# Side-chain substitutions in a nanobody against ribonuclease P subunit p14

The surface of ribonuclease P protein subunit p14 (from Gnathostomata) covered by this nanobody combines a largely hydrophobic helical face with neighbouring strands that carry charged side chains. All structures and effects described here are computed, so each outcome reflects a prediction and not a laboratory measurement.

Target sequence: MPALATTYERIVYKNPSEYHYMKVCLEFQDHGVGLNAAQFKQLLISALKDLFGEVGAALPVDVLTYEEKTLSAILRICSSGLVKLWSSLTLLGSYKGKKCAFRVIQVSPFLLALSGNSRELILD

Starting nanobody: QVQLVESGGGLVQAGGSLRLSCAASGFTSGIVFEWWYRQAPGKEREWVAAILSDGSYIWYADSVKGRFTISRDNAKNTVYLQMNSLKPEDTAVYYCNVIRRLSRWRNRLYWGQGTQVTVSA

Structure prediction before any mutation:
């Protein structure tokens, strides 16, 4: 039993936050508007570009999950880009002439804290 | 009709404290997201703190975590940035930004003019 390793590992468990994770969904005023994963990613890039120009468009954003039926996703971004992404999504108001808005449901430096359960990782 | 009025900047010695304020006027409700960023001469903009207006999430950059506290007073429509244990590298112009929801589908960005913070060694 590594008692020293146990004490040391508890101290080390406070990882620095390299990434932040955002659970979001996209809502449209009109029914029946769909986006596939590529279109959803392009919308994120467009939102960043609209507010921050080419610097925003170049910001790496990972779409870790995407559910087309609910237009919902879990996004990953480096912690230094969080406010850029968050503000850009909050400010977005249209897609291809259709009124829409992102809803930021939860933000966390820990992936498993989003929604607080493991069902998102279990096949349905 | 809508104004953001920033205050609280100034000159302070290292280890000191300042409290920045960003007061919003000209609207009664609708603020959803607020943040501070800073920019020093010759450097890129750095976002330092952000807050959802309902208080459900607060974010800090690693460079200021534990030293800076963002908060808001809903009754005064004012967001604050309490800056403690200031360092010379915190020297910058600090800018406040606010997103207001005008309707379910329309949001608008407002920004202040910036306030200078100078931290001497």
């Amino acid at each position: 039993m590594p008692a020293l390793a146990t004490t040391y590992e508890r101290i080390v468990y406070k990882n620095p936050s390299e990434y932040h994770y955002m659970k979001v969904c996209l809502e449209f005023q009109d029914h029946g508007v769909g986006l596939n994963a590529a279109q959803f990613k392009q919308l994120l890039i467009s939102a960043l570009k609209d507010l921050f120009g080419e610097v925003g468009a170049a910001l790496p954003v990972d779409v870790l999950t995407y559910e087309e039926k609910t237009l919902s996703a879990i996004l990953r971004i480096c912690s230094s880009g969080l406010v850029k992404l968050w503000s850009s999504l909050t400010l977005l108001g249209s897609y291809k002439g259709k009124k829409c808005a992102f809803r930021v449901i939860q933000v966390s430096p820990f992936l498993l804290a989003l929604s607080g359960n493991s069902r998102e990782l279990i096949l349905d | 009709q809508v104004q953001l009025v920033e205050s609280g900047g100034g000159l302070v010695q290292a280890g000191g404290s300042l409290r920045l304020s960003c007061a919003a006027s000209g609207f009664t409700s609708g603020i959803v997201f607020e943040w501070w960023y800073r920019q020093a001469p010759g450097k890129e903009r750095e976002w330092v703190a952000a807050i959802l207006s309902d208080g459900s999430y607060i974010w800090y950059a690693d460079s200021v975590k534990g030293r800076f506290t963002i908060s808001r007073d809903n009754a005064k429509n004012t967001v604050y940035l309490q800056m403690n244990s200031l360092k010379p590298e915190d020297t910058a112009v600090y800018y406040c930004n606010v997103i207001r929801r005008l309707s379910r589908w329309r949001n608008r960005l407002y920004w202040g003019q910036g306030t200078q913070v100078t931290v001497s060694a």

Numbering is sequential along each chain and follows no antibody scheme. Initially, the binder's F33 and W35 (CDR1), W47 (framework), and A50, L52, Y57 and W59 (CDR2) gather around target V83, W86 and S87. CDR3 covers target T90 and L91 and extends to the strands bearing E27 and A101. Each design modifies the running best and is compared with it. Substitutions always refer to the binder.

## F33A

Incorporating F33A is predicted to reduce affinity. The CDR1 phenylalanine rests against target W86 and S87, whereas alanine reaches only W86. A methyl group probably leaves too much of this helical surface uncovered, and the starting nanobody remains the running best.

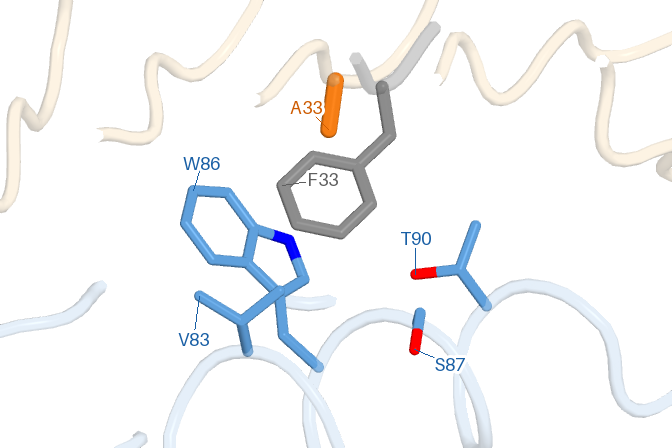
F33A near target V83, W86, S87 and T90, with the old side chain gray, the new one orange and target residues blue. Here and below, any dashes link polar atoms that lie close in one sampled model; the discussion ignores those that don't recur across predictions.

## L52Y/I99A/W105F

For L52Y/I99A/W105F, the computed verdict is an impaired binder. Tyrosine at 52 keeps leucine's contact with target W86. In CDR3, alanine at 99 retains target T90 but loses S87 and L91, and the smaller ring at 105 no longer reaches target A101. Either truncation could be responsible, and all three substitutions are discarded.

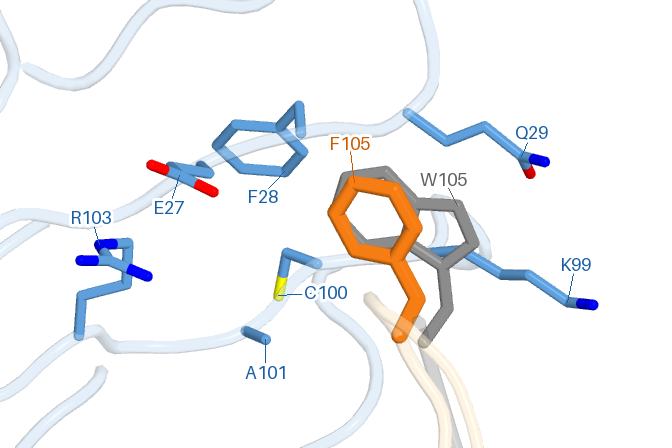
W105F beside target E27, F28, Q29, K99, C100 and A101.

## Y57F/W59F

Y57F/W59F leaves predicted binding about the same. Without its hydroxyl, residue 57 loses a hydrogen bond to target H20 and lies against L82 and W86. Residue 59 trades target V83 for H20 and S79, while the binder's W47 leaves target F52 and bonds to the S80 backbone. These exchanges may offset one another, and the running best stands.

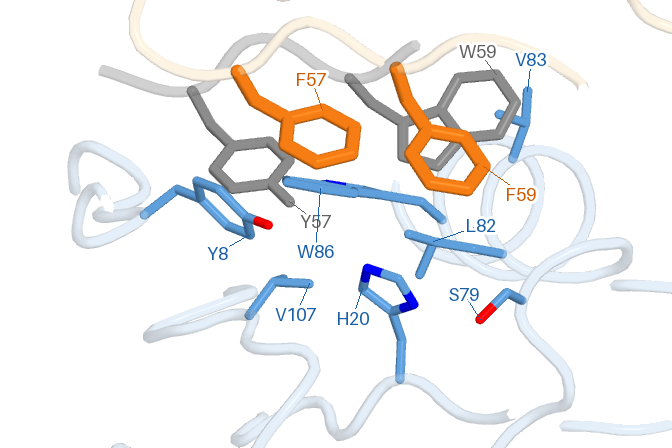
Y57F/W59F among target H20, S79, L82, V83, W86 and V107.

## F33R

Introducing F33R is expected to weaken binding. Arginine touches target W86 and T90 and hydrogen-bonds to the W86 backbone, but gives up S87. The new bond apparently does not repay the cost of replacing a rigid ring with a flexible, charged chain, so F33 stays.

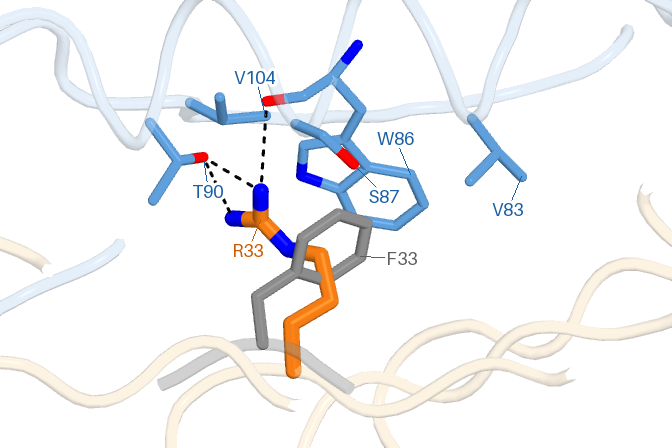
F33R near target V83, W86, S87 and T90.

## F33Y

The F33Y variant is also modelled as a poorer binder and is set aside. Tyrosine meets target W86 and S87 just as phenylalanine does, so the contacts do not explain the loss. One possibility is that its hydroxyl sheds water without finding a partner.

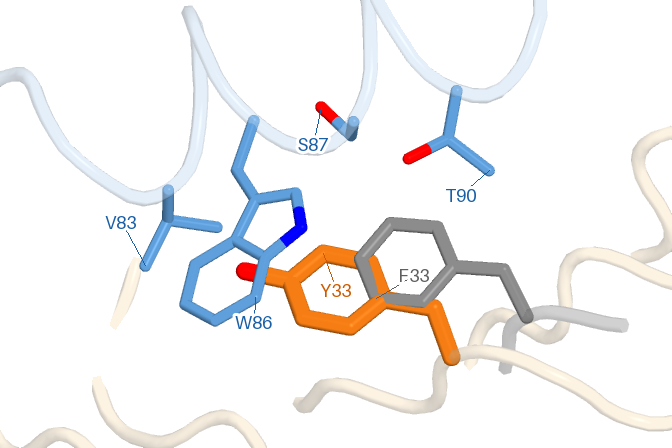
F33Y alongside target V83, W86, S87 and T90.

## Y57V/W105S

Y57V/W105S severely impairs predicted binding and is not retained. No reliable placement of the nanobody emerges, so only the former contacts can be read: Y57 engages target H20, W86 and V107, and W105 spans target E27 to Q29 and K99 to A101. Removing large rings from both regions plausibly strips away too much contact area.

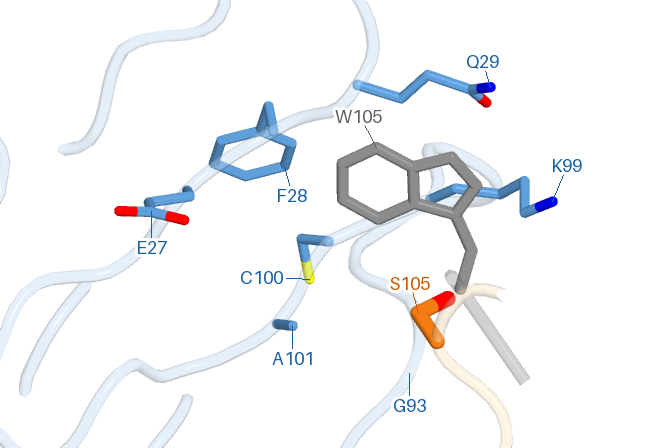
W105S with target E27, F28, Q29, K99, C100 and A101.

## I99T/R104S

Incorporating I99T/R104S is expected to reduce affinity sharply, again leaving the bound arrangement uncertain. Threonine puts a polar group where isoleucine meets target S87, T90 and L91, and serine cannot reproduce arginine's salt bridge to target E27. Their separate costs are unknown, and neither is kept.

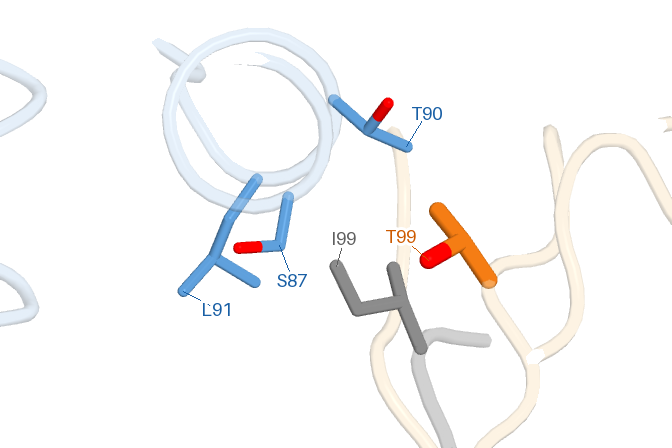
I99T near target S87, T90 and L91.

## R104F/R108S

For R104F/R108S, the prediction is an improved binder. Arginine at 104 pairs with target E27 but also sits near the positive R103. Phenylalanine instead lies across target E27, A101, F102 and R103, plausibly exchanging mixed electrostatics for broad contact. Residue 108 only grazes target L91 in either form. Elsewhere, the binder's W35 gains target F52 and K84, while W47 loses V83 and K84. This design becomes the running best.

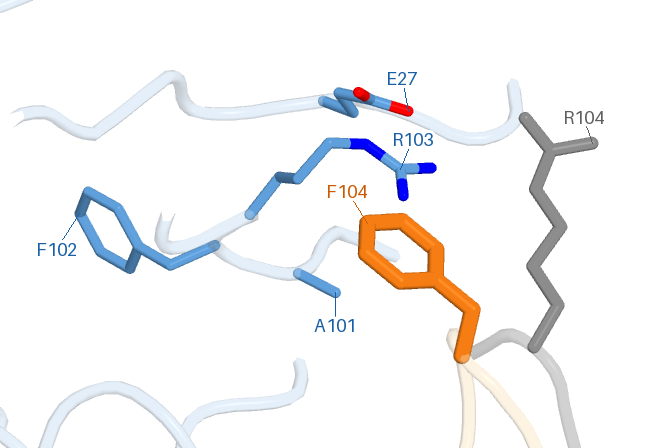
R104F against target E27, A101, F102 and R103.

## L52F/F104Y

L52F/F104Y makes little difference to predicted binding. Residue 52 still touches target W86. Tyrosine at 104 hydrogen-bonds to target E27 and, through the backbone, to R103, but loses contact with A101 and F102. Polar bonds may compensate for the lost coverage, and the running best is unchanged.

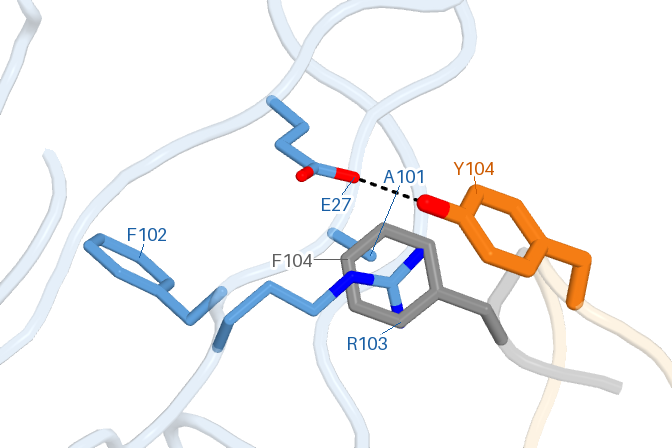
F104Y beside target E27, A101, F102 and R103.

## Y57F/I99W/R101Q

Introducing Y57F/I99W/R101Q is predicted to weaken binding greatly, and no dependable complex is obtained. Beforehand, Y57 lies among target H20, L82, W86 and V107, I99 touches target S87, and R101 skims target T90. Since Y57F appeared earlier in a neutral design, suspicion falls on CDR3, where tryptophan may be too bulky at 99. None is carried forward.

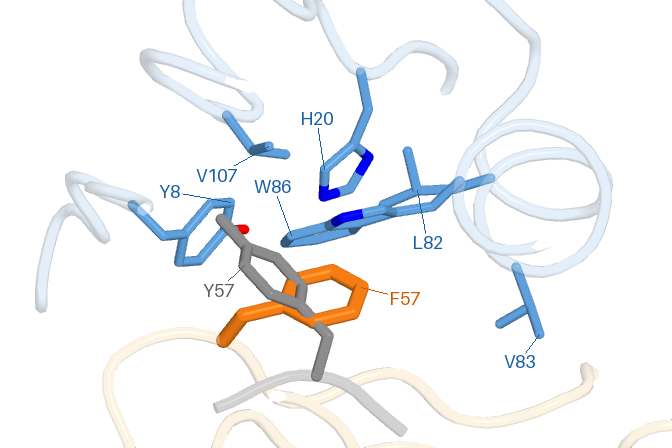
Y57F near target H20, L82, V83, W86 and V107.

## F104R

The F104R reversion is computed to be a far poorer binder. Arginine restores the salt bridge to target E27 and forms a backbone hydrogen bond with R103, but brings like charges together again and loses A101 and F102. Because S108 is still present, this comparison isolates position 104 and points to phenylalanine as the source of the earlier gain. F104 stays.

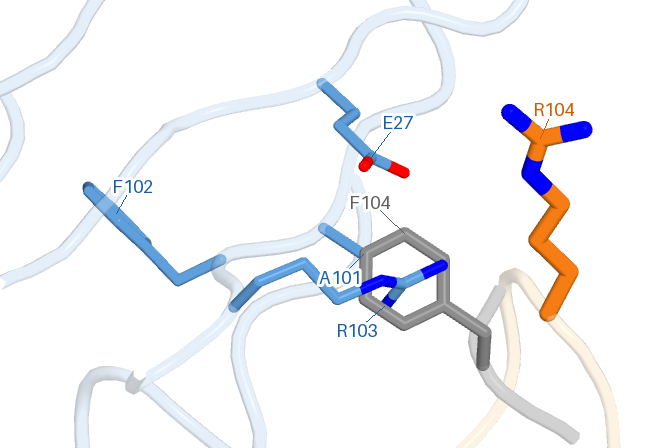
F104R facing target E27, A101, F102 and R103.

## F33P/F104L

F33P/F104L strongly impairs modelled binding and is discarded. Proline keeps target V83, W86 and S87 but loses T90, and may also constrain the CDR1 backbone. Leucine at 104 only brushes target A101 and R103, suggesting that hydrophobicity cannot replace the reach of a flat ring, although the two effects are not separated.

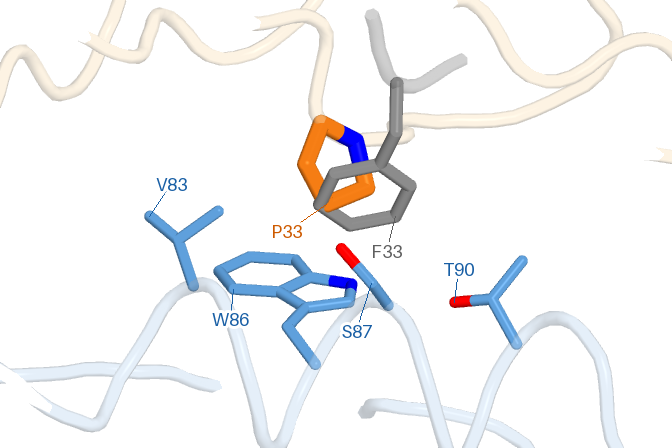
F33P beside target V83, W86, S87 and T90.

## A50L/W59A

Incorporating A50L/W59A is expected to lower affinity greatly. Alanine at 50 scarcely meets target V83, whereas leucine contacts L82 and W86. Truncating W59 removes its contacts with target S80 and V83, including a hydrogen bond to the S80 backbone, and leaves a faint touch on H20. The nanobody shifts position, so the redistributed CDR2 bulk seems to disturb the wider fit. Neither substitution is kept.

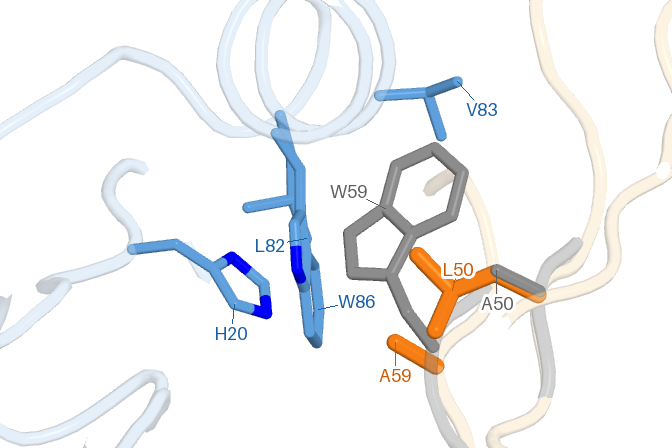
A50L/W59A near target H20, L82, V83 and W86, with the old binder laid onto the new pose.

## L52F/I58V/L109F

For L52F/I58V/L109F, the prediction is a much weaker binder with no trustworthy orientation on the target. In the running best, L52 touches target W86, I58 has no persistent partner, and L109 in CDR3 meets target L91. L52F appeared in a neutral design, making crowding at 109 a plausible but unproven cause. The running best holds.

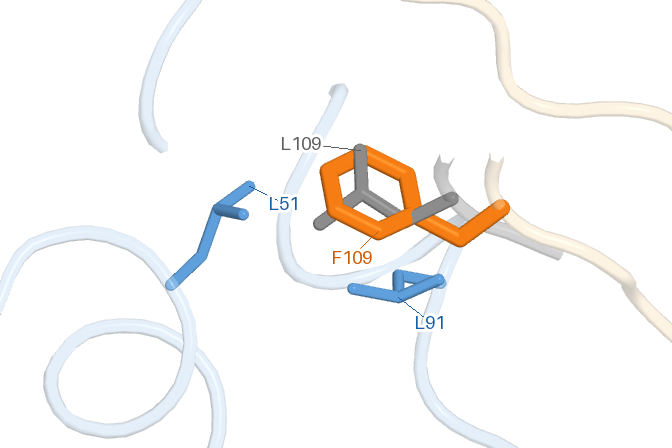
L109F near target L51 and L91.

## I58T

I58T improves predicted binding and is carried into the running best. This CDR2 position goes from no stable target contact to a marginal one with V83, which hardly explains the gain. Elsewhere, the binder's R101 forms a hydrogen bond to the target F102 backbone and F33 loses target T90, so the effect may be indirect.

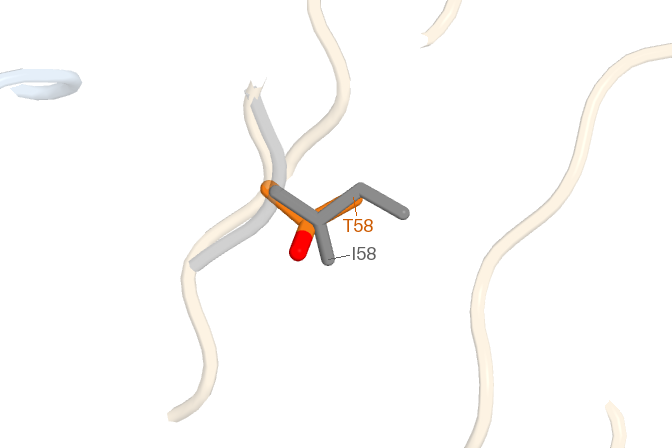
I58T, with no target residue close enough to be drawn.

## F33T/W105M

Introducing F33T/W105M is predicted to reduce affinity markedly. Threonine keeps target V83 and hydrogen-bonds to S87 but loses W86. Methionine preserves much of tryptophan's footprint, yet loses target A101 and a backbone hydrogen bond to K99. Both replace a broad ring with a smaller group, probably loosening the fit, and both are dropped.

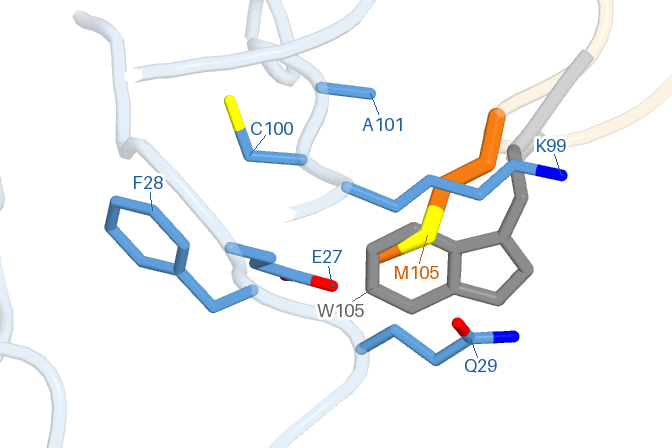
W105M against target E27, F28, Q29, K99, C100 and A101.

## F33W/Y57F/N107S

The computed verdict on F33W/Y57F/N107S is a better binder, and it becomes the running best. Tryptophan at 33 retains target V83, W86 and S87 and extends to T90, with which it hydrogen-bonds. F57 loses target H20 but keeps L82, W86 and V107. Serine at 107 preserves asparagine's bond to the target T90 backbone and its contact with L91. Meanwhile, the binder's L109 gains target L51, W105 loses target A101 and its bond to K99, and R106 comes near the like-charged K99. The larger ring at 33 is an attractive explanation, but no variant isolates it.

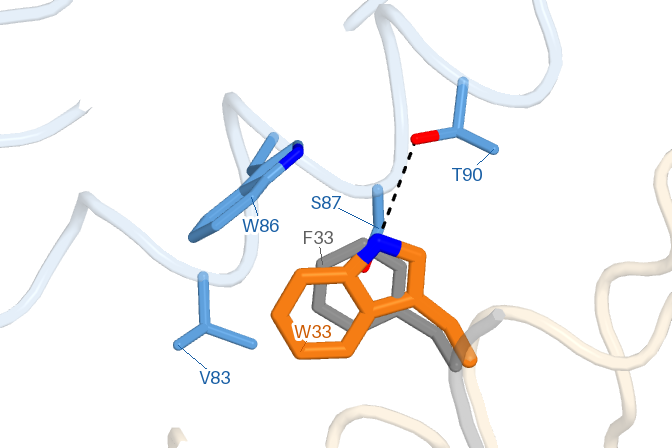
F33W against target V83, W86, S87 and T90.

## W59Q

W59Q impairs predicted binding and is not adopted. Tryptophan hydrogen-bonds to the target S80 backbone and covers V83 and K84. Glutamine bonds to the backbones of S79 and V83 and touches S80 and V83, but loses K84. The binder's W35 also loses target K84 and its bond to S87. The new polar contacts apparently cannot replace the ring's support.

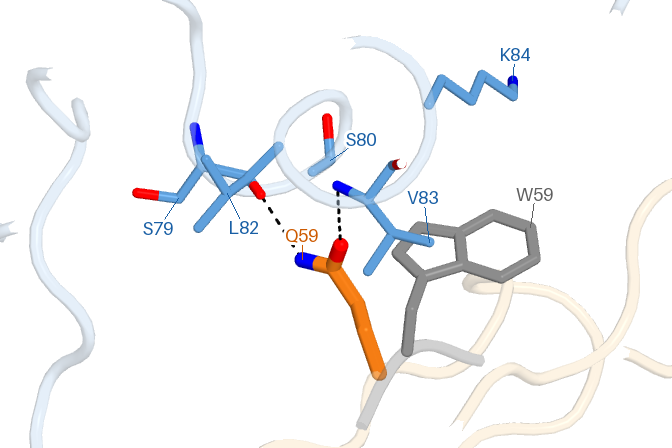
W59Q among target S79, S80, L82, V83 and K84.

## The resulting nanobody and what the target favors

The overall best design carries F33W/Y57F/I58T/R104F/N107S/R108S. Its interface is modelled with confidence, and its predicted binding is far better than that of the starting nanobody.

Final sequence: QVQLVESGGGLVQAGGSLRLSCAASGFTSGIVWEWWYRQAPGKEREWVAAILSDGSFTWYADSVKGRFTISRDNAKNTVYLQMNSLKPEDTAVYYCNVIRRLSFWRSSLYWGQGTQVTVSA

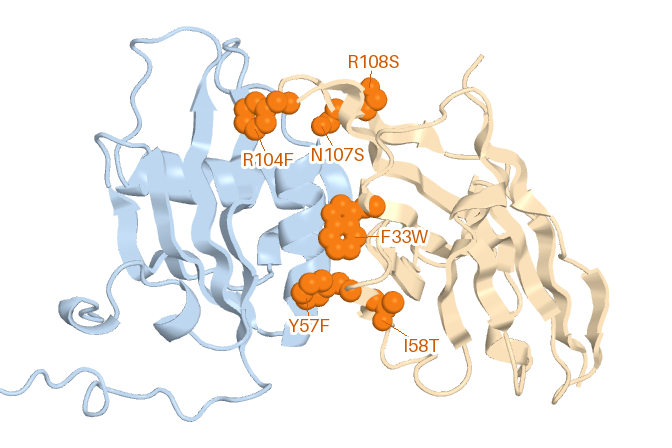
The final complex, with the target pale blue, the binder pale orange and side chains differing from the start shown as orange spheres.

On the helical face, the predictions favor aromatic coverage of target L82 to T90. Binder position 33 is best served by phenylalanine or, in the combination tested, tryptophan, while alanine, arginine and even tyrosine do worse. Positions 57 and 59 appear to need rings, with W59 preferred to glutamine despite the latter's hydrogen bonds. W35 and W47, never varied, extend the interface to target F52. Threonine is favored over isoleucine at 58, for reasons the contacts leave unclear.

On the strands, the clearest preference is for an uncharged aromatic at binder position 104, lying over target E27 and R103, with W105 beside it. Between the two regions, I99 and L109 supply aliphatic contacts around target L91, and a small polar residue at 107 bonds to the T90 backbone.

The predictions argue against arginine at 104, where the salt bridge comes with a nearby like charge. More tentatively, because the evidence comes from combined substitutions, they disfavor shrinking 99 or 105 and adding bulk at 50, 99 or 109.